Mutating a minibinder against DndE

The target is the DNA sulfur modification protein DndE from Gammaproteobacteria.

Target sequence: MNVFPHKFKISASSTAKLKYLKSKTGLTPNILSRFAIALALADENGLGNASVSDLDGQEFNAPTLFGEHLDIYEALLRQFTHQSALEWDPVRHVASLIEVGLHKMGHVRSLKDVALLIGSK

Starting binder sequence: LKMSKEELQDKIERAAKFFKKYLLKYVKYMEEGDYEKAAKAMNKAATIILLIVEAVWMKRGKAEFSPFFEKHAKELIKELNQ

Backbone model:
Amino acid sequence: MNVFPHKFKISASSTAKLKYLKSKTGLTPNILSRFAIALALADENGLGNASVSDLDGQEFNAPTLFGEHLDIYEALLRQFTHQSALEWDPVRHVASLIEVGLHKMGHVRSLKDVALLIGSK
Amino acid sequence: LKMSKEELQDKIERAAKFFKKYLLKYVKYMEEGDYEKAAKAMNKAATIILLIVEAVWMKRGKAEFSPFFEKHAKELIKELNQ
Repeated sequence: MNVFPHKFKISASSTAKLKYLKSKTGLTPNILSRFAIALALADENGLGNASVSDLDGQEFNAPTLFGEHLDIYEALLRQFTHQSALEWDPVRHVASLIEVGLHKMGHVRSLKDVALLIGSK
Repeated sequence: LKMSKEELQDKIERAAKFFKKYLLKYVKYMEEGDYEKAAKAMNKAATIILLIVEAVWMKRGKAEFSPFFEKHAKELIKELNQ
């Protein structure tokens, strides 16, 4: 019943972190956002503080953000909201997951660091 | 078919090794200017990280089966072997 949005906005802070990480890793913001979402989804504590303060940053079209795995990310987000007892608010939840995941990437200085961070799971 | 926590952890660790492999291949192909191979390597890395998320959830008891595992397990193995 609830449709998946065609557009997603993130916080200004997340936008700045994505620009920094792109300069260090060579990965584009959409790919970095996918890794950030995955890290946050895998986190034992889920969304700690689930409320982002703003949605004033970069905007993504859903196909650009999720690529060929859009249907899989929707399914993962629906499962995540169910298991976390959250209301279906995909724009806010994706922005929050990206913010949480980018925080976990705070020590990333190269592409090798991304690989090591994912491999520790 | 229900996997044990030990089997899921082994699957996570093997998937993490393949994630690292394809991410490093992406770097190599980008440096060589072979953007078609770089895109394929990145797609494989992006697919693997989703398998890791689902395996972690299954290990923690958050999901018993994922439609992603059931639907894509064989197809993904073929993709990873290309």

All structures and binding changes described here come from computational prediction, not from laboratory measurement.

What happens on mutating binder valine 56 to lysine? The valine, in the second helix, rests against target Ala42.

Result: The mutation is predicted to boost binding, and this design becomes the incumbent, the best so far and the base for further mutations. Lys56 hydrogen bonds to the backbone of target Ile118, which binder Ile52 now also touches. Lysine's long chain and amine probably reach a polar partner unavailable to valine.

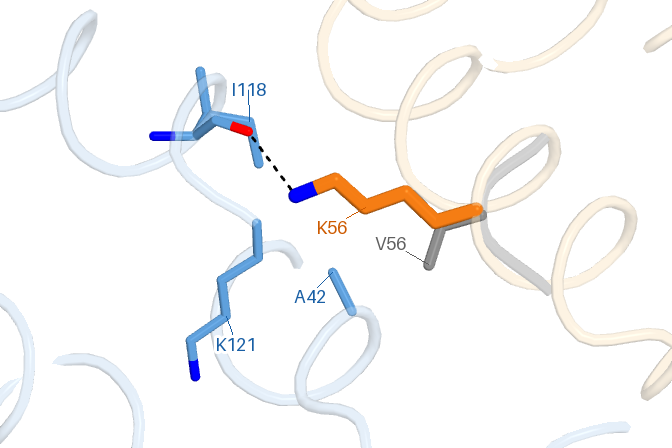
Valine 56 to lysine, with the old side chain gray, the new one orange, and target Ala42, Ile118 and Lys121 blue. Here and below, any dashes link polar atoms that lie close in one sampled model; the discussion ignores those that don't recur across predictions.

What about binder valine 53 to phenylalanine with phenylalanine 68 to methionine? Val53 meets target Ala38 and Leu41, while Phe68, in the third helix, meets target Ile72.

Result: The pair is predicted to be severely damaging and is dropped. The binder can no longer be placed reliably. A ring may be too large for the valine's space, though either mutation could be responsible.

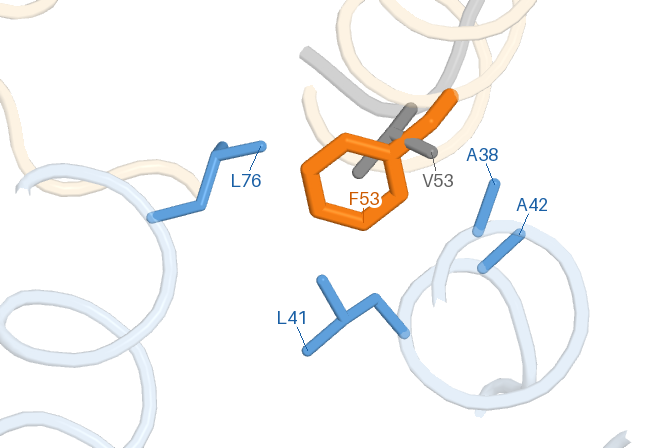
Valine 53 to phenylalanine, with target Ala38, Leu41, Ala42 and Leu76.

How does the binder fare with glutamate 54 to tyrosine and tryptophan 57 to histidine? Both original residues touch target Leu76. Trp57 also covers target Leu41, Gln79 and Phe80 and hydrogen bonds to the Leu41 backbone.

Result: These mutations are predicted to diminish binding, so the incumbent stays. His57 keeps the hydrogen bond but loses the packing, and Tyr54 finds no lasting partner. Binder Lys62 gains hydrogen bonds to target Glu44 and Gln83. Losing tryptophan's broad ring is a plausible cause, but it is not tested alone.

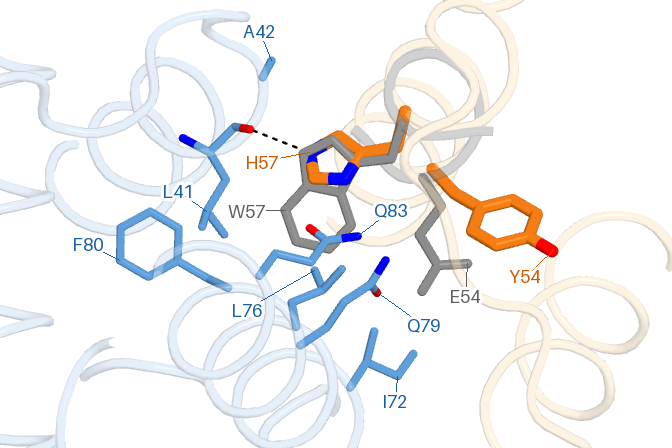
Tryptophan 57 to histidine and glutamate 54 to tyrosine, with target Leu41, Leu76, Gln79 and Phe80.

What does binder lysine 20 to leucine do? This first-helix lysine lies against target Ala115.

Result: Leucine is predicted to be advantageous and is carried forward. It contacts target Leu111, Lys112 and Ala115. Binder Leu24 also reaches target Leu111, and binder Gln9 and Ile12 engage target Gly119. A branched nonpolar side chain seems to suit this largely hydrophobic face of the target helix.

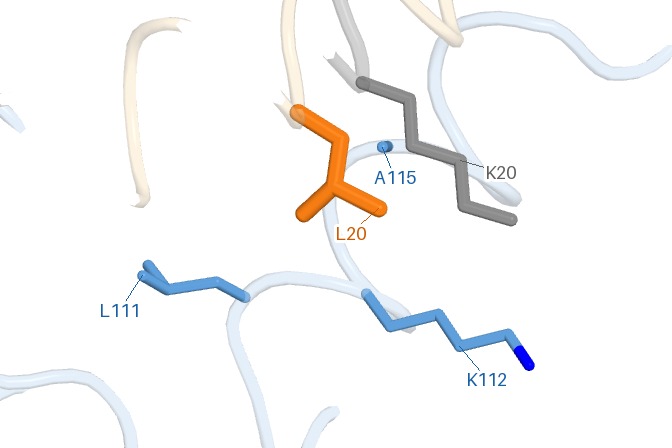
Lysine 20 to leucine, with target Leu111, Lys112 and Ala115.

What follows from binder leucine 23 to tyrosine plus lysine 62 to valine? Leu23 sits among target Leu27, Phe35 and Leu111. Lys62, in a loop, hydrogen bonds through its backbone to target Gln79 and Gln83.

Result: The combination is predicted to be very harmful and is discarded. Neither new residue holds a contact, and binder Arg60 loses its bond to target Ala42, although the second helix gains some packing. Tyrosine's bulk and hydroxyl may fit the hydrophobic patch poorly, but the loop mutation could contribute.

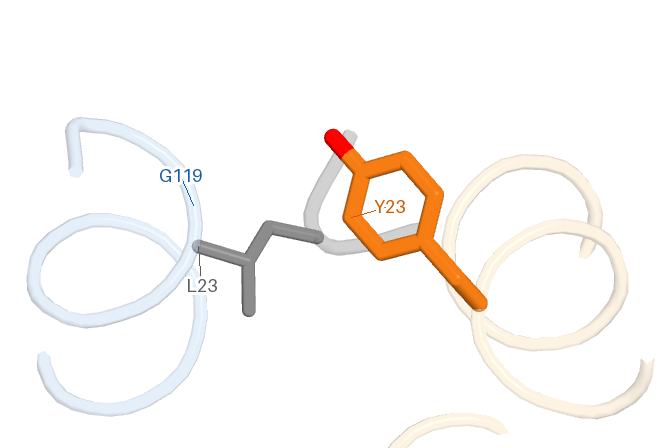
Leucine 23 to tyrosine, with the old binder superimposed on the new pose and target Gly119 drawn.

And binder leucine 20 to aspartate? The leucine touches target Leu111, Lys112 and Ala115.

Result: Aspartate is predicted to diminish binding sharply, so leucine stays. Of those contacts only Ala115 remains, and binder Leu24 leaves target Leu111. A short, charged side chain probably covers this surface poorly and is costly to strip of water.

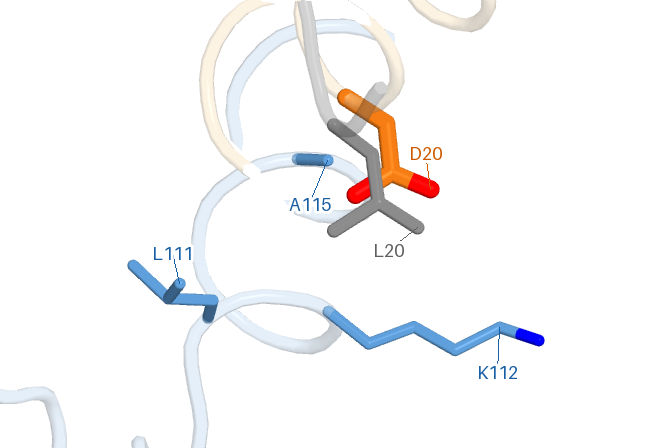
Leucine 20 to aspartate, with target Leu111, Lys112 and Ala115.

What if the binder takes valine 27 to alanine and phenylalanine 65 to proline? Val27 grazes target Thr25, Leu27 and Leu111, while Phe65, in a loop, has no regular target partner.

Result: Together they are predicted to be helpful, and both enter the incumbent. Ala27 just brushes target Leu111, Pro65 stays unengaged, and binder Val53 gains target Leu41 as binder Leu24 loses target Leu111. These contacts do not explain the gain; proline might stiffen the loop.

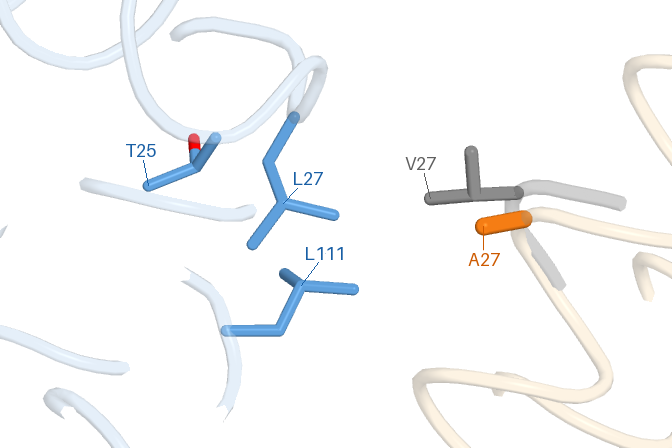
Valine 27 to alanine, with target Thr25, Leu27 and Leu111.

How does binder leucine 23 to tyrosine behave alongside asparagine 43 to leucine? Leu23 contacts target Phe35 and Leu111, and Asn43 skims target Glu68 and His69.

Result: This pairing is predicted to be highly damaging and is not kept. No dependable arrangement of the complex emerges. Both designs containing Tyr23 fare badly, which casts suspicion on the tyrosine without isolating it.

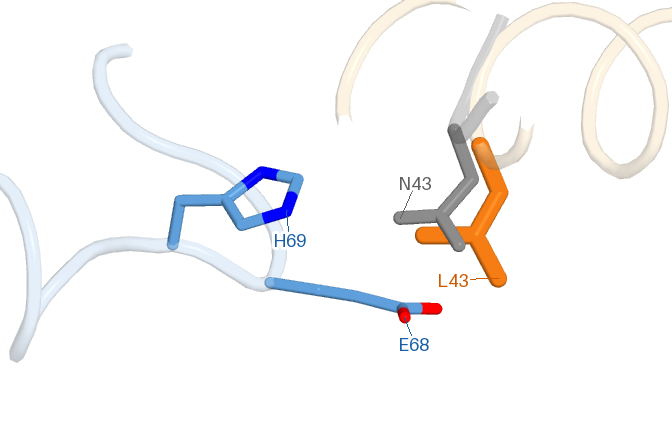
Asparagine 43 to leucine, superimposed on the earlier design's pose, with target Glu68 and His69.

What comes of binder lysine 11 to phenylalanine with leucine 80 to methionine? They lie in the first and third helices, and neither consistently touches the target.

Result: The mutations are predicted to boost binding, making this design the incumbent. Neither new residue engages the target. The backbone of binder Lys62 gains a hydrogen bond to target Gln79, while binder Gln9 loses target Gly119 and Lys121. The contacts offer no clear explanation.

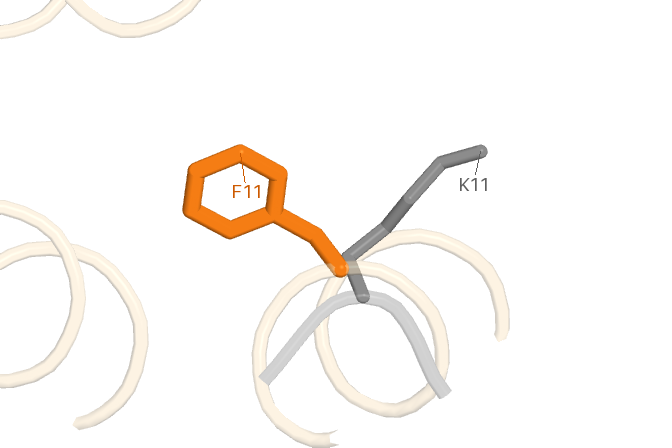
Lysine 11 to phenylalanine, with no target residue near enough to draw.

What is the effect of binder threonine 47 to glutamine? This second-helix threonine hydrogen bonds to target His69.

Result: Glutamine is predicted to be tolerated, with no gain, and the incumbent stands. Gln47 only brushes His69, binder Phe68 loses that histidine, and binder Lys62 loses target Gln79. The threonine's hydrogen bond therefore seems dispensable.

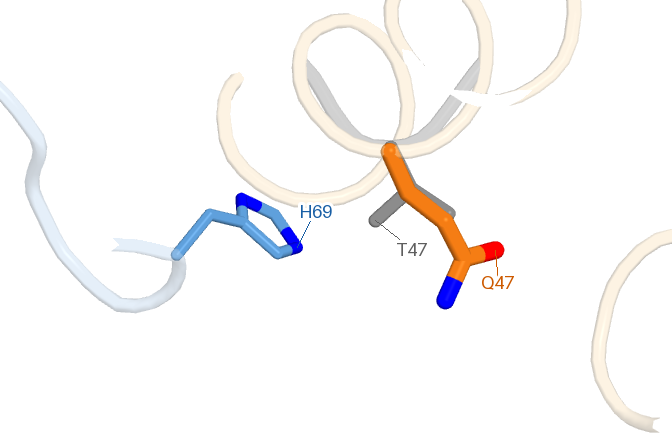
Threonine 47 to glutamine, with target His69.

How about binder phenylalanine 19 to leucine? The ring reaches from the first helix to target Phe35, Val114, Ala115 and Ile118.

Result: This mutation is predicted to be harmful, so Phe19 remains. Leucine retains only Ala115 and Ile118, and binder Ile49 and Val53 lose target Ala38 and Leu41, respectively. Leucine is probably too small to span this hydrophobic patch.

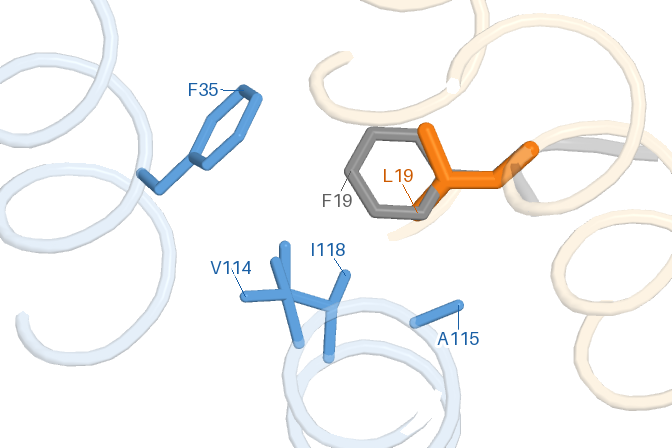
Phenylalanine 19 to leucine, with target Phe35, Val114, Ala115 and Ile118.

What does binder arginine 60 to lysine bring? Arg60, late in the second helix, hydrogen bonds to the backbone of target Ala42 and lies along target Glu44.

Result: The swap is predicted to be harmless but is not adopted. Lysine preserves both interactions, presumably because it too is long and positively charged.

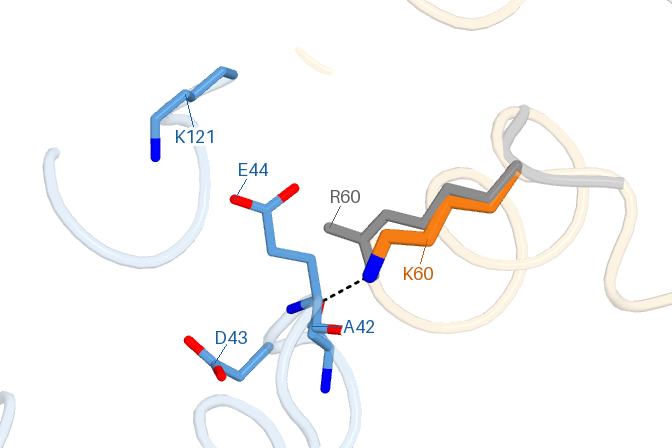
Arginine 60 to lysine, with target Ala42, Asp43, Glu44 and Lys121.

And binder arginine 60 to serine, starting from those same contacts with target Ala42 and Glu44?

Result: Predicted binding is about unchanged, and the incumbent keeps arginine. Ser60 lacks the hydrogen bond and scarcely reaches Glu44, suggesting that neither length nor charge matters much here.

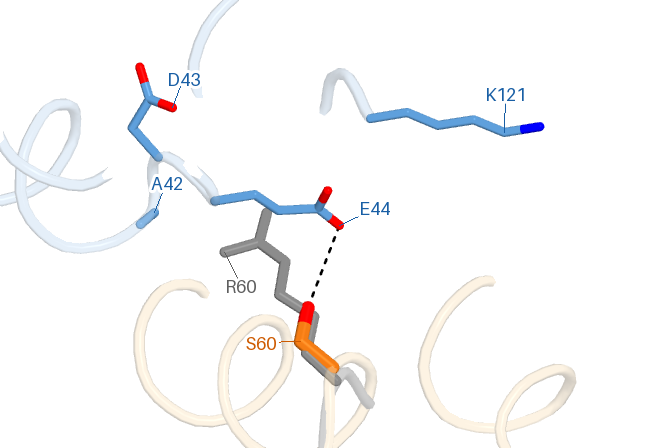
Arginine 60 to serine, with target Ala42, Asp43, Glu44 and Lys121.

What happens with binder alanine 46 to glutamine and isoleucine 49 to leucine, both in the second helix? Ala46 lightly meets target Arg34, Phe35 and His69, while Ile49 nestles against target Phe35, Ala38 and Ile118.

Result: The pair is predicted to be tolerated, without displacing the incumbent. Leu49 keeps the same partners, and Gln46 adds only glancing contact with target Ile31 and Tyr73. Leucine likely supplies much the same nonpolar bulk as isoleucine.

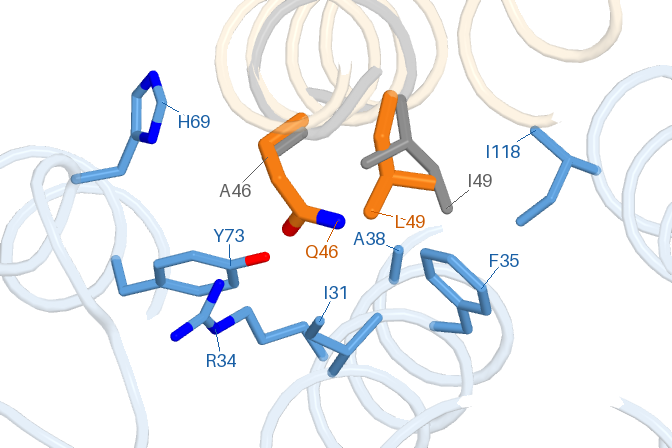
Isoleucine 49 to leucine and alanine 46 to glutamine, with target Arg34, Phe35, Ala38, His69 and Ile118.

What about binder alanine 46 to serine with alanine 63 to valine? Ala46 borders target Arg34, Phe35 and His69, and Ala63, in the loop, grazes target Gln79.

Result: These changes are predicted to be neutral, and neither is retained. Ser46 hydrogen bonds to Arg34 and Val63 settles against Gln79, but binder Lys62 loses its backbone bonds to target Gln79 and Gln83. Gains and losses may cancel.

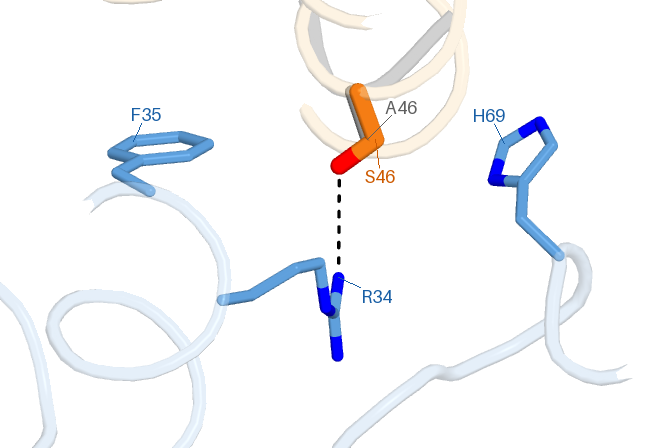
Alanine 46 to serine, with target Arg34, Phe35 and His69.

How does the binder respond to glutamate 54 to tyrosine with phenylalanine 68 to valine? Glu54 now only skims target Leu76, while Phe68 leans on target His69 and Ile72.

Result: The combination is predicted to diminish binding and is set aside. Tyr54 brushes target Leu76 and Gln79, Val68 holds no contact, and binder Lys62 loses target Gln83. Valine may be too short to replace the ring, although Tyr54 also appears in an earlier unfavorable pair.

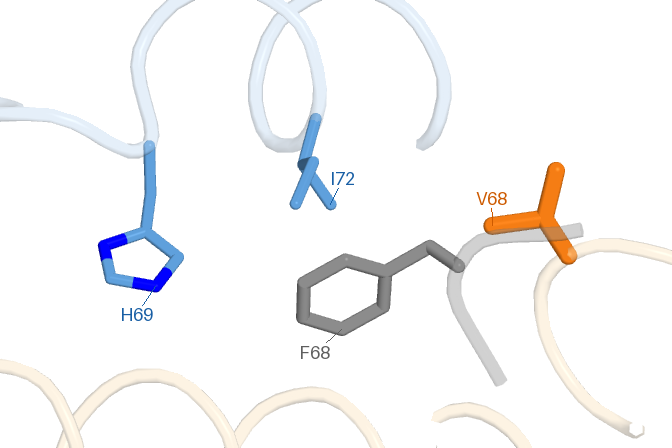
Phenylalanine 68 to valine, with target His69 and Ile72.

What do binder lysine 28 to glutamate and alanine 46 to aspartate do together? Lys28 has no consistent target partner, and Ala46 lies loosely by target Arg34, Phe35 and His69.

Result: They are predicted to be harmless, leaving the incumbent in place. Asp46 forms a salt bridge with Arg34, Glu28 stays unengaged, and binder Lys62 loses target Gln79. The charge pairing may only repay the cost of displacing water.

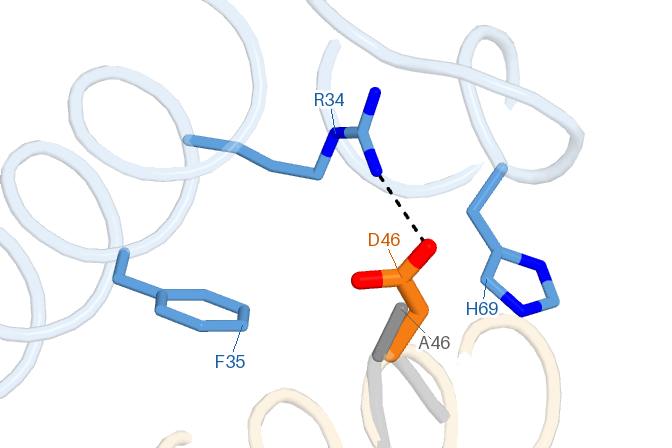
Alanine 46 to aspartate, with target Arg34, Phe35 and His69.

What follows from binder asparagine 43 to aspartate? The asparagine makes faint contact with target Glu68 and His69.

Result: Aspartate is predicted to be tolerated but is not carried forward. It grazes only His69, and probably sits too far toward the rim for its charge to matter.

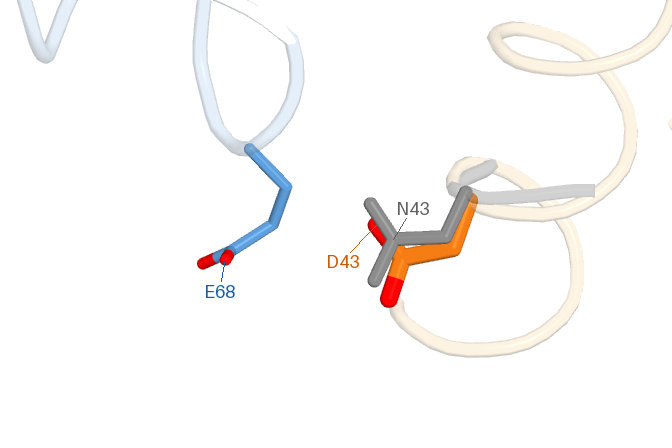
Asparagine 43 to aspartate, with target Glu68.

What happens on mutating binder alanine 16 to tyrosine? This first-helix alanine just reaches target Ala115 and Gly119.

Result: Tyrosine is predicted to be damaging, so alanine stays. The ring contacts target Ala115, Leu116 and Gly119, and binder Met42 gains target Phe35, but binder Leu20 loses target Leu111. The extra bulk may lever the helix away from a more useful contact.

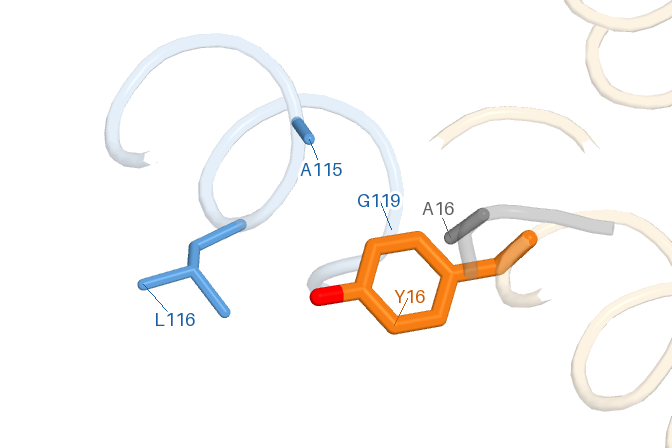
Alanine 16 to tyrosine, with target Ala115, Leu116 and Gly119.

Which design is best overall? It combines lysine 11 to phenylalanine, lysine 20 to leucine, valine 27 to alanine, valine 56 to lysine, phenylalanine 65 to proline and leucine 80 to methionine. It is predicted to bind far better than the starting binder, with a confidently modelled interface.

Final binder sequence: LKMSKEELQDFIERAAKFFLKYLLKYAKYMEEGDYEKAAKAMNKAATIILLIVEAKWMKRGKAEPSPFFEKHAKELIKEMNQ

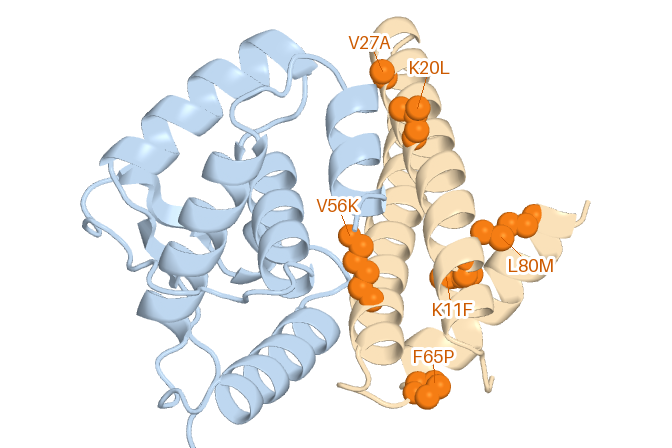
The whole final complex, with the target pale blue, the binder pale orange, and side chains that differ from the start as orange spheres.

What does this target want from a binder? The predictions favor closely fitted nonpolar side chains over target Phe35, Leu111, Ala115 and Ile118: phenylalanine at binder position 19, leucine at 20 and probably 23, and isoleucine or leucine at 49. They also favor lysine at 56, within reach of the target backbone. Paired mutations suggest, less firmly, keeping binder Val53 against target Ala38, binder Trp57 across target Leu41, Leu76 and Phe80, and binder Phe68 beside target Ile72. Binder Ala27 with Pro65, and Phe11 with Met80, are supported only as pairs.

Binder positions 43, 46, 47 and 60 accept the polar substitutions tried, with no predicted benefit even in designs that add a hydrogen bond or salt bridge. The predictions argue against aspartate at 20, leucine at 19 and tyrosine at 16 and, on paired evidence alone, against tyrosine at 23 or 54, phenylalanine at 53 and smaller side chains at 57 and 68.